Side-chain changes in a minibinder against anaerobic ribonucleoside-triphosphate reductase-activating protein

The surface that this 67-residue minibinder covered on its target, anaerobic ribonucleoside-triphosphate reductase-activating protein, consisted mostly of loops, mixing hydrophobic and charged side chains with exposed backbone. All structures and binding outcomes here were computed, not measured.

Target sequence: MHIADYKKFDVLNGKGLRNSLFTSGCTHHCKGCFNAATWNFAYGVPYTREFEDQVIADLQVEDIRVAGLSILGGEPFQNVDGLLGLVRRVRAECPGKDIWIWSGYTFEEILADASRTELLAYCDVLIDGRFMLERRNLKLKWRGSENQRVLDVRESLRERAAVWLKSERDGL

Starting binder, the initial lead: NNSRMTREEIFQVLYDMLENAVRRKKRKGLTADQIRAKVMPLWVKLFASYGFGAEARATFEYVLENA

This is the structural model for those sequences.
């Protein structure tokens, strides 16, 4: 797995102050994609154990507390094997930190794949759906086009249906 | 990033997080001078990184006084 970018103290990619990890690799190739360099699975730097240790340590900083980890990129669900170790460590070593994840897949498409479902189960919030330039809306929070959703993962898995995050339902 | 936040929304997130940080330090018994020495440099840098460099010190002092 390769890392396209890593932004600490990010306010732009999820609720609150967050650390944001951008994975490389995407086969969706959406028209108007803002991150076309991330289509390349080899873009950026290798994901190492030392880098993972740094991500975990950064979530534990007390002088400026972050709410959690945001996972974006290219397509995070095309890097499941590389991300499973990280999200397991976040749950084990970073109590009280949430995980937000962005995907061009829908919730329903993710559930059709057992390994992707396993990764999703560690997350708190899913932004799902492909970016669609023809449905772009610059007023939306967390998502770029009107077809995309902001889902409560725990409630969506329990209901076996997409459930909007309660705080974001006014964007309906 | 495809999300859109206004300048005011960004400031409010930073403000709320700073307020929480100051309140935690006060609950631990730190004095205003101790909080300023420990907390201000990092938060002023963070505010400045989002374009609030001119407001950063005054914002910190206001939160320190009122949180």
């Amino acid at each position: 797995m390769h890392i396209a970018d890593y932004k600490k103290f990010d306010v732009l990619n999820g609720k609150g102050l967050r650390n944001s990890l951008f994975t490389s690799g995407c086969t969706h190739h959406c028209k108007g994609c803002f991150n076309a360099a991330t289509w390349n699975f080899a873009y950026g730097v290798p994901y190492t154990r030392e880098f993972e240790d740094q991500v975990i340590a950064d979530l534990q900083v007390e002088d400026i507390r972050v709410a959690g980890l945001s996972i974006l990129g290219g397509e995070p669900f095309q890097n499941v094997d590389g991300l499973l170790g990280l999200v397991r460590r976040v749950r084990a070593e970073c109590p009280g930190k949430d995980i937000w994840i962005w995907s061009g897949y829908t919730f329903e498409e993710i559930l059709a794949d057992a390994s992707r479902t396993e990764l999703l189960a560690y997350c708190d919030v899913l932004i799902d759906g492909r970016f669609m330039l023809e449905r772009r809306n610059l007023k939306l929070k967390w998502r770029g086009s009107e077809n995309q959703r902001v889902l409560d993962v725990r409630e969506s898995l329990r209901e076996r249906a997409a459930v909007w995050l309660k705080s974001e339902r006014d964007g309906l | 990033n495809n999300s859109r936040m206004t300048r005011e929304e960004i400031f409010q997130v930073l403000y709320d997080m700073l307020e929480n940080a100051v309140r935690r330090k006060k609950r631990k018994g730190l004095t205003a001078d101790q909080i300023r020495a420990k907390v201000m440099p990092l938060w002023v840098k963070l505010f400045a990184s989002y374009g609030f460099g001119a407001e950063a010190r005054a914002t910190f002092e206001y939160v320190l006084e009122n949180a």

1. L42Y replaced a leucine in the binder's second helix that rested against target D63 and I64. The mutant was flagged as probably looser than the current lead. The tyrosine could not be placed with confidence, so the cause was unclear, though the ring may have been too bulky.

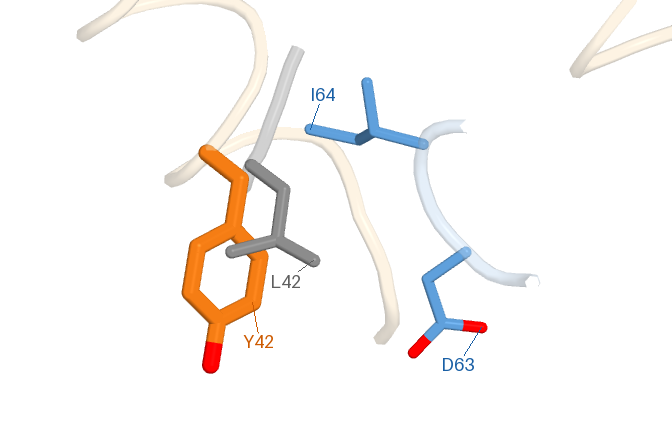
L42Y beside target D63 and I64, with the old side chain gray, the new one orange and target residues blue. Here and below, any dashes link polar atoms that lie close in one sampled model; the description keeps to bonds found in a majority of the models.

2. N1T changed the binder's first residue, which grazed target N13. Predicted binding was on a par with the current lead. Threonine hydrogen-bonded to target N13 and leaned on L72, but contacts at a presumably mobile chain end may have been worth little.

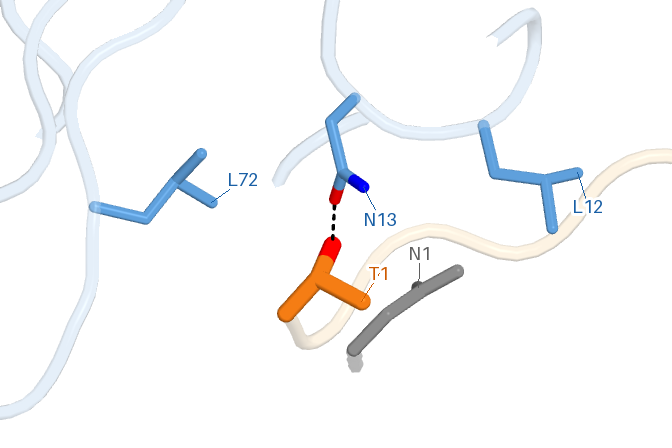
N1T with target L12, N13 and L72.

3. K38Y replaced a second-helix lysine that brushed target D63. The mutant was expected to match the current lead. Tyrosine found no lasting partner, while binder R24 gained a hydrogen bond to the backbone of target E62. The lysine had apparently contributed little in this design.

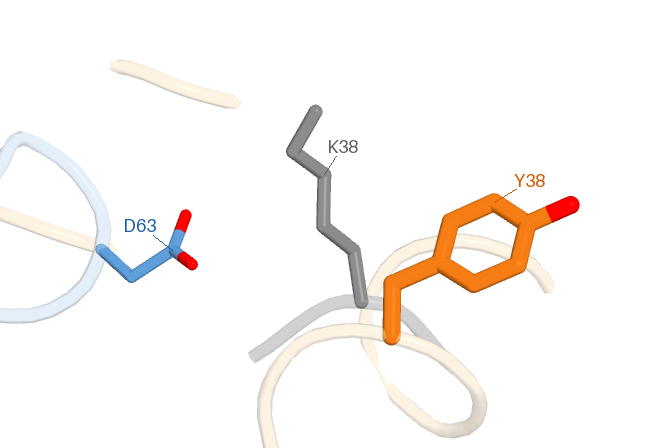
K38Y with target D63.

4. V39L lengthened a second-helix valine that had no stable contact with the target. Predicted affinity turned out far higher, and the mutant became the current lead. Leucine packed against target D63, suggesting that its extra reach filled a gap at the interface.

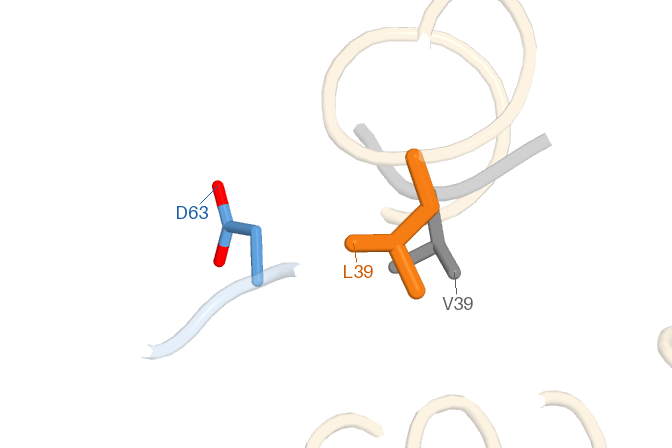
V39L with target D63.

5. V13Y enlarged a first-helix valine nestled against target V11 and G16. The change sharply reduced predicted binding relative to the current lead. Tyrosine kept both contacts and hydrogen-bonded to the backbone of target G16 and L17, but binder R4 and M5 lost their packing on target L138 and L12, respectively. The ring may have levered the binder's N-terminal loop out of place.

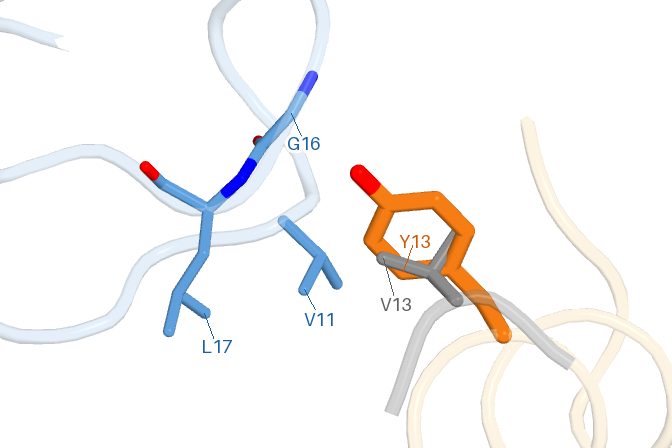
V13Y with target V11, G16 and L17.

6. N1L/R4W/Y50H altered the N-terminal loop and second helix. Binder N1 had skimmed target N13, L72 and W102, and binder R4 had packed against target L138 and bonded to its backbone. Binder Y50 had rested on target V11 and hydrogen-bonded to the backbone of F9 and V11. Computed binding was far below that of the current lead. Leucine met target F34, and tryptophan spread over target L12 and K139 through W142. Histidine lacked the bond to target V11, and binder V13 lost its packing there. Those losses may have mattered, but no change was isolated.

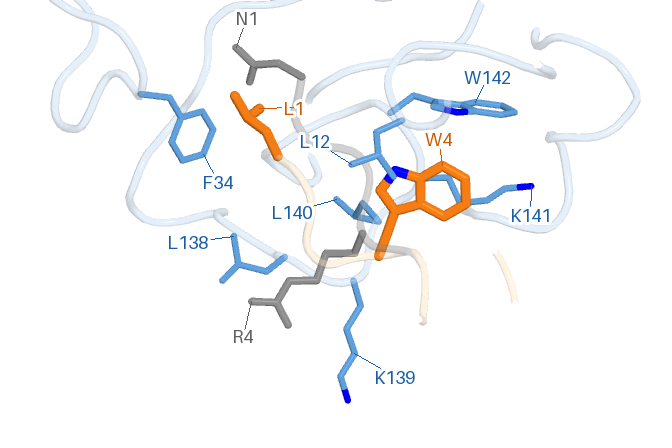
R4W and N1L with target L12, F34 and L138 through W142.

7. N20D put an acid in place of a first-helix asparagine with no persistent target contact. It was flagged as probably tighter and became the current lead. Aspartate only grazed target R65, and binder R24 gained a hydrogen bond to the backbone of target E62. That bond had also appeared with K38Y without benefit, so the contacts did not fully explain the gain.

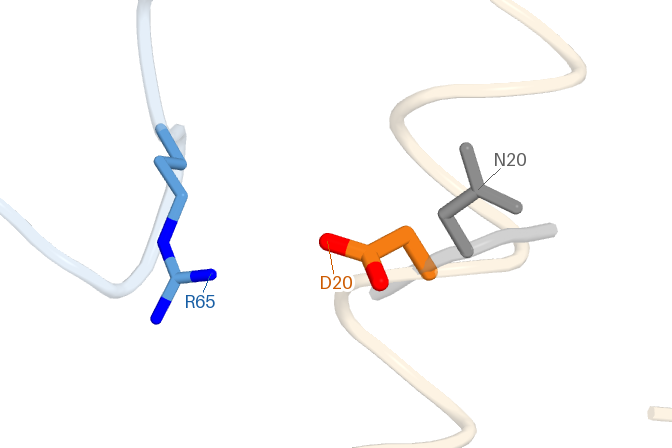
N20D with target R65.

8. Y50N shortened the binder tyrosine that lay against target V11 and bonded to the backbone of F9 and V11. The result was a large predicted loss relative to the current lead. Asparagine scarcely reached target V11, and binder V13 lost its packing there too. The side chain was probably too short to span the gap.

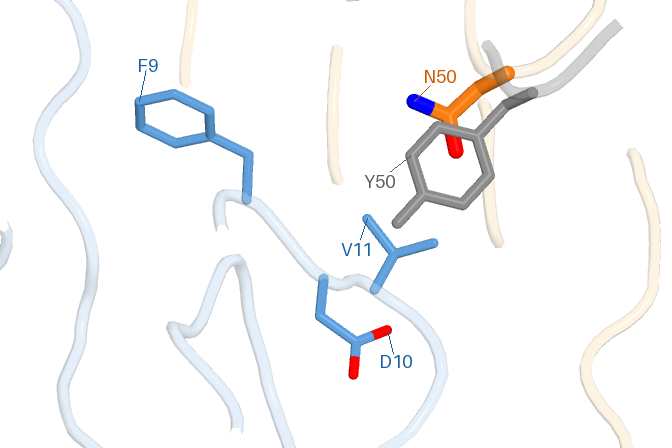
Y50N with target F9, D10 and V11.

9. Y50F removed only the hydroxyl from that same tyrosine, the partner of target F9 and V11. The current lead was expected to remain the better binder by far. Phenylalanine still rested on target V11, but both backbone hydrogen bonds vanished, as did the contact between binder V13 and target V11. The hydroxyl thus appeared to anchor this region in a way a ring alone could not.

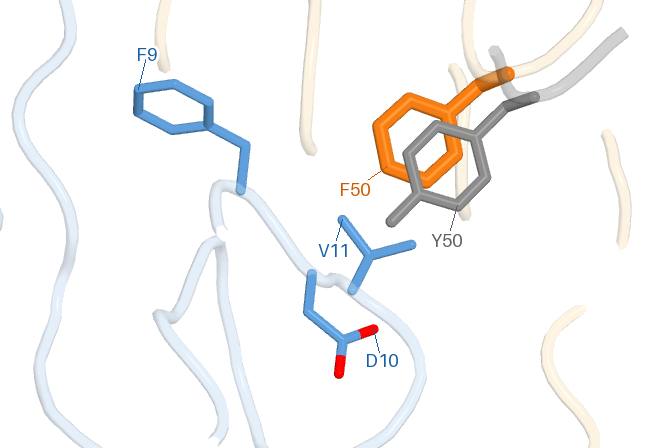
Y50F with target F9, D10 and V11.

10. S3R replaced a serine in the binder's N-terminal loop that sat against target L12 and W142. Modelled affinity turned out lower than for the current lead. Arginine held no stable contact, and binder R4 lost its packing on target L138, although binder M5 picked up target V11. A long, charged side chain probably fitted poorly here.

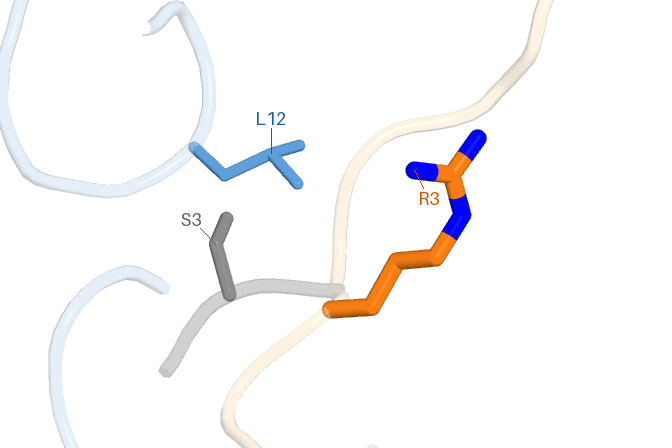
S3R with target L12, the old binder laid onto the new pose.

11. R4Y/M17Y/K25Y placed tyrosines in the N-terminal loop and first helix. Binder R4 had contacted target L138, K139 and L140, binder M17 had brushed target L17 and R65, and binder K25 had formed a salt bridge with target D63. The combination greatly improved predicted binding and became the current lead. Binder Y4 kept the packing and the main-chain bond to target L140, lost the bond to L138 and bonded through its backbone to K141. Binder Y17 settled on target G16 and L17, and binder Y25 both packed against and hydrogen-bonded to target D63, while binder S3 left target L12. Broader packing plausibly helped, but no single tyrosine could be credited.

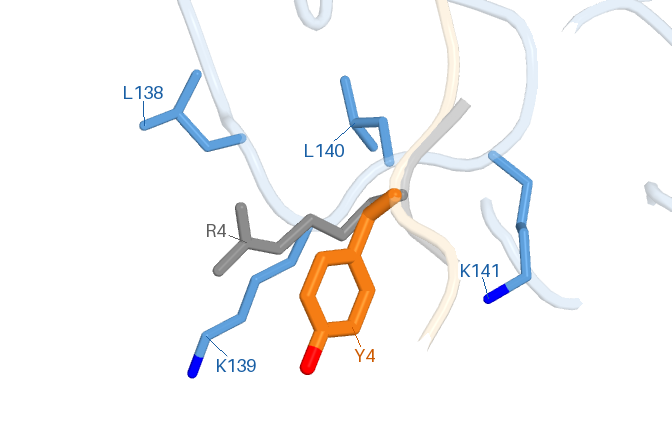
R4Y with target L138, K139, L140 and K141.

12. L14S/Y25K/W43V altered both helices. Binder L14 had lightly touched target V11 and L17, binder Y25 had engaged target D63, and binder W43 had covered target I64 while bonding to the backbone of D63. Predicted binding was far lower than for the current lead. Lysine restored its salt bridge with target D63, but serine and valine merely grazed target V11 and I64, respectively. Among other shifts, binder K38 and L42 lost target D63, while binder A21 gained target I64. Removing large hydrophobic side chains was a likely cost, though the effects could not be separated.

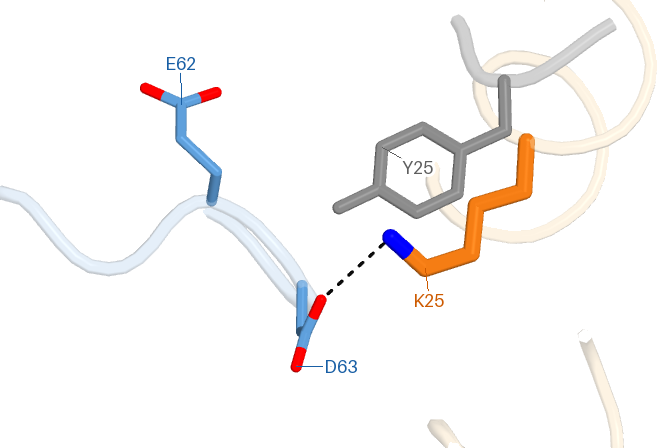
Y25K with target E62 and D63.

13. N2M replaced a binder loop residue that leaned on target W102 and made main-chain hydrogen bonds with W142 and R143. The mutant was expected to equal the current lead. Methionine lay against target F34 instead, suggesting that the tip of the chain had comparably good alternative positions.

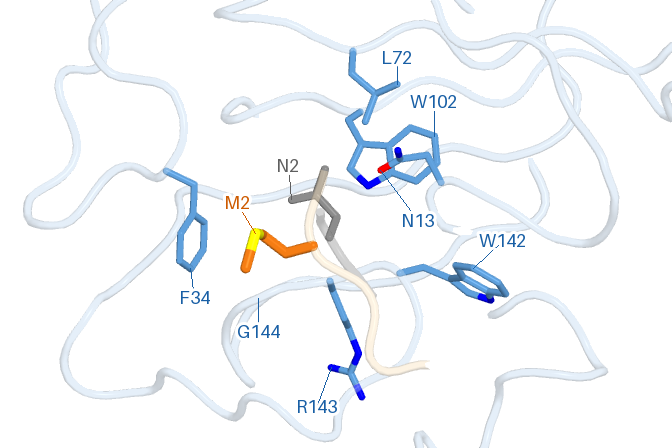
N2M with target residues including F34, W102, W142 and R143.

14. N1S shrank the binder's first residue, which had no lasting target contact in the current lead. Computed affinity turned out essentially unchanged. Serine only skimmed target L12, N13, L72, W102 and W142, again consistent with a loosely held terminus.

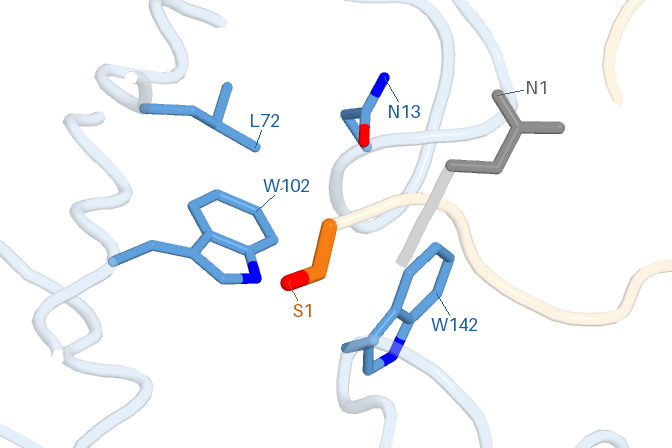
N1S with target N13, L72, W102 and W142, the old binder laid onto the new pose.

15. M5R/Y17M/R24K changed the N-terminal loop and first helix. Binder M5 had rested on target L12, and binder Y17 on target G16 and L17. Binder R24 had made a salt bridge and a hydrogen bond with target E62 while lying against the like-charged R65. The combination strongly reduced predicted binding relative to the current lead. The new arginine met target W142 instead of L12, methionine kept only target L17, and lysine held target E62 but not R65. Binder Y4 and E9 also lost their links to target K141. Thinner packing may have been responsible, with no one change identifiable as the cause.

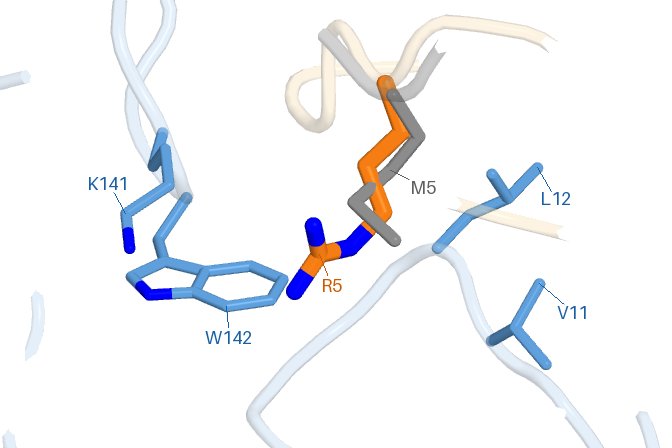
M5R with target V11, L12, K141 and W142.

16. D20H replaced the first-helix aspartate that grazed target R65. Predicted binding held steady, and the current lead was kept. Histidine made no stable target contact, which suggested that the earlier gain at this position did not require a negative charge.

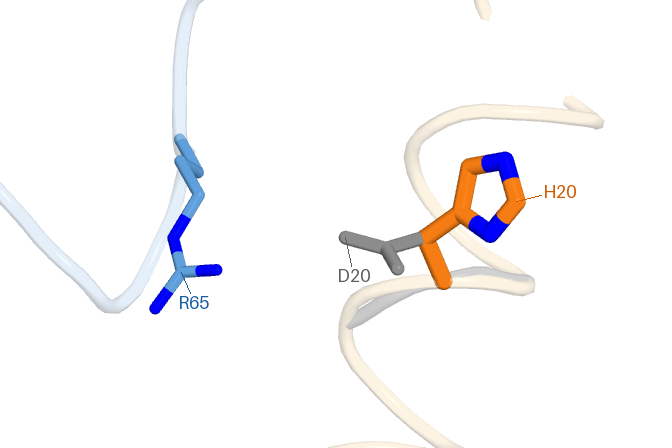
D20H with target R65.

The best design overall was mutant 11, which carried R4Y/M17Y/N20D/K25Y/V39L and had a confidently modelled interface. It was predicted to bind far better than the starting binder.

Final sequence: NNSYMTREEIFQVLYDYLEDAVRRYKRKGLTADQIRAKLMPLWVKLFASYGFGAEARATFEYVLENA

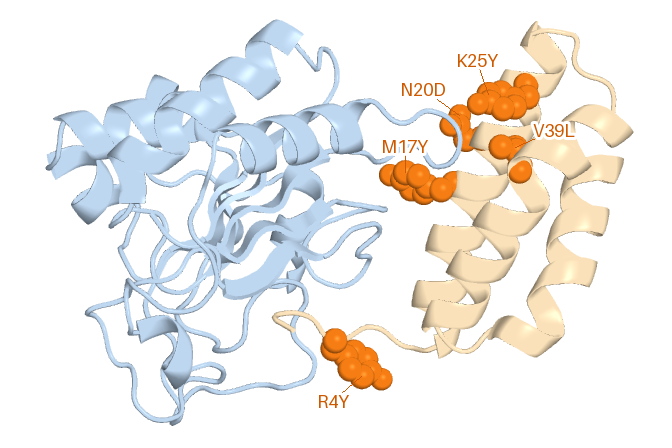
The whole final complex, with the target pale blue, the binder pale orange and side chains that differ from the start as orange spheres.

Against this target, the predictions most clearly favored two binder residues: leucine at 39, reaching target D63, and tyrosine at 50, offering a hydroxyl to the backbone of target F9 and V11. As a group, they also favored tyrosines at binder positions 4, 17 and 25, facing the target loops around L138, G16 and D63. Aspartate and histidine served about equally at binder position 20. Keeping binder M5, L14, R24 and W43 looked prudent, although these were changed only in combinations. The single changes at binder positions 1, 2 and 38 made little difference. The predictions disfavored replacing binder Y50 or putting bulkier residues at binder S3, V13 and L42, even where, as with V13Y, new hydrogen bonds formed.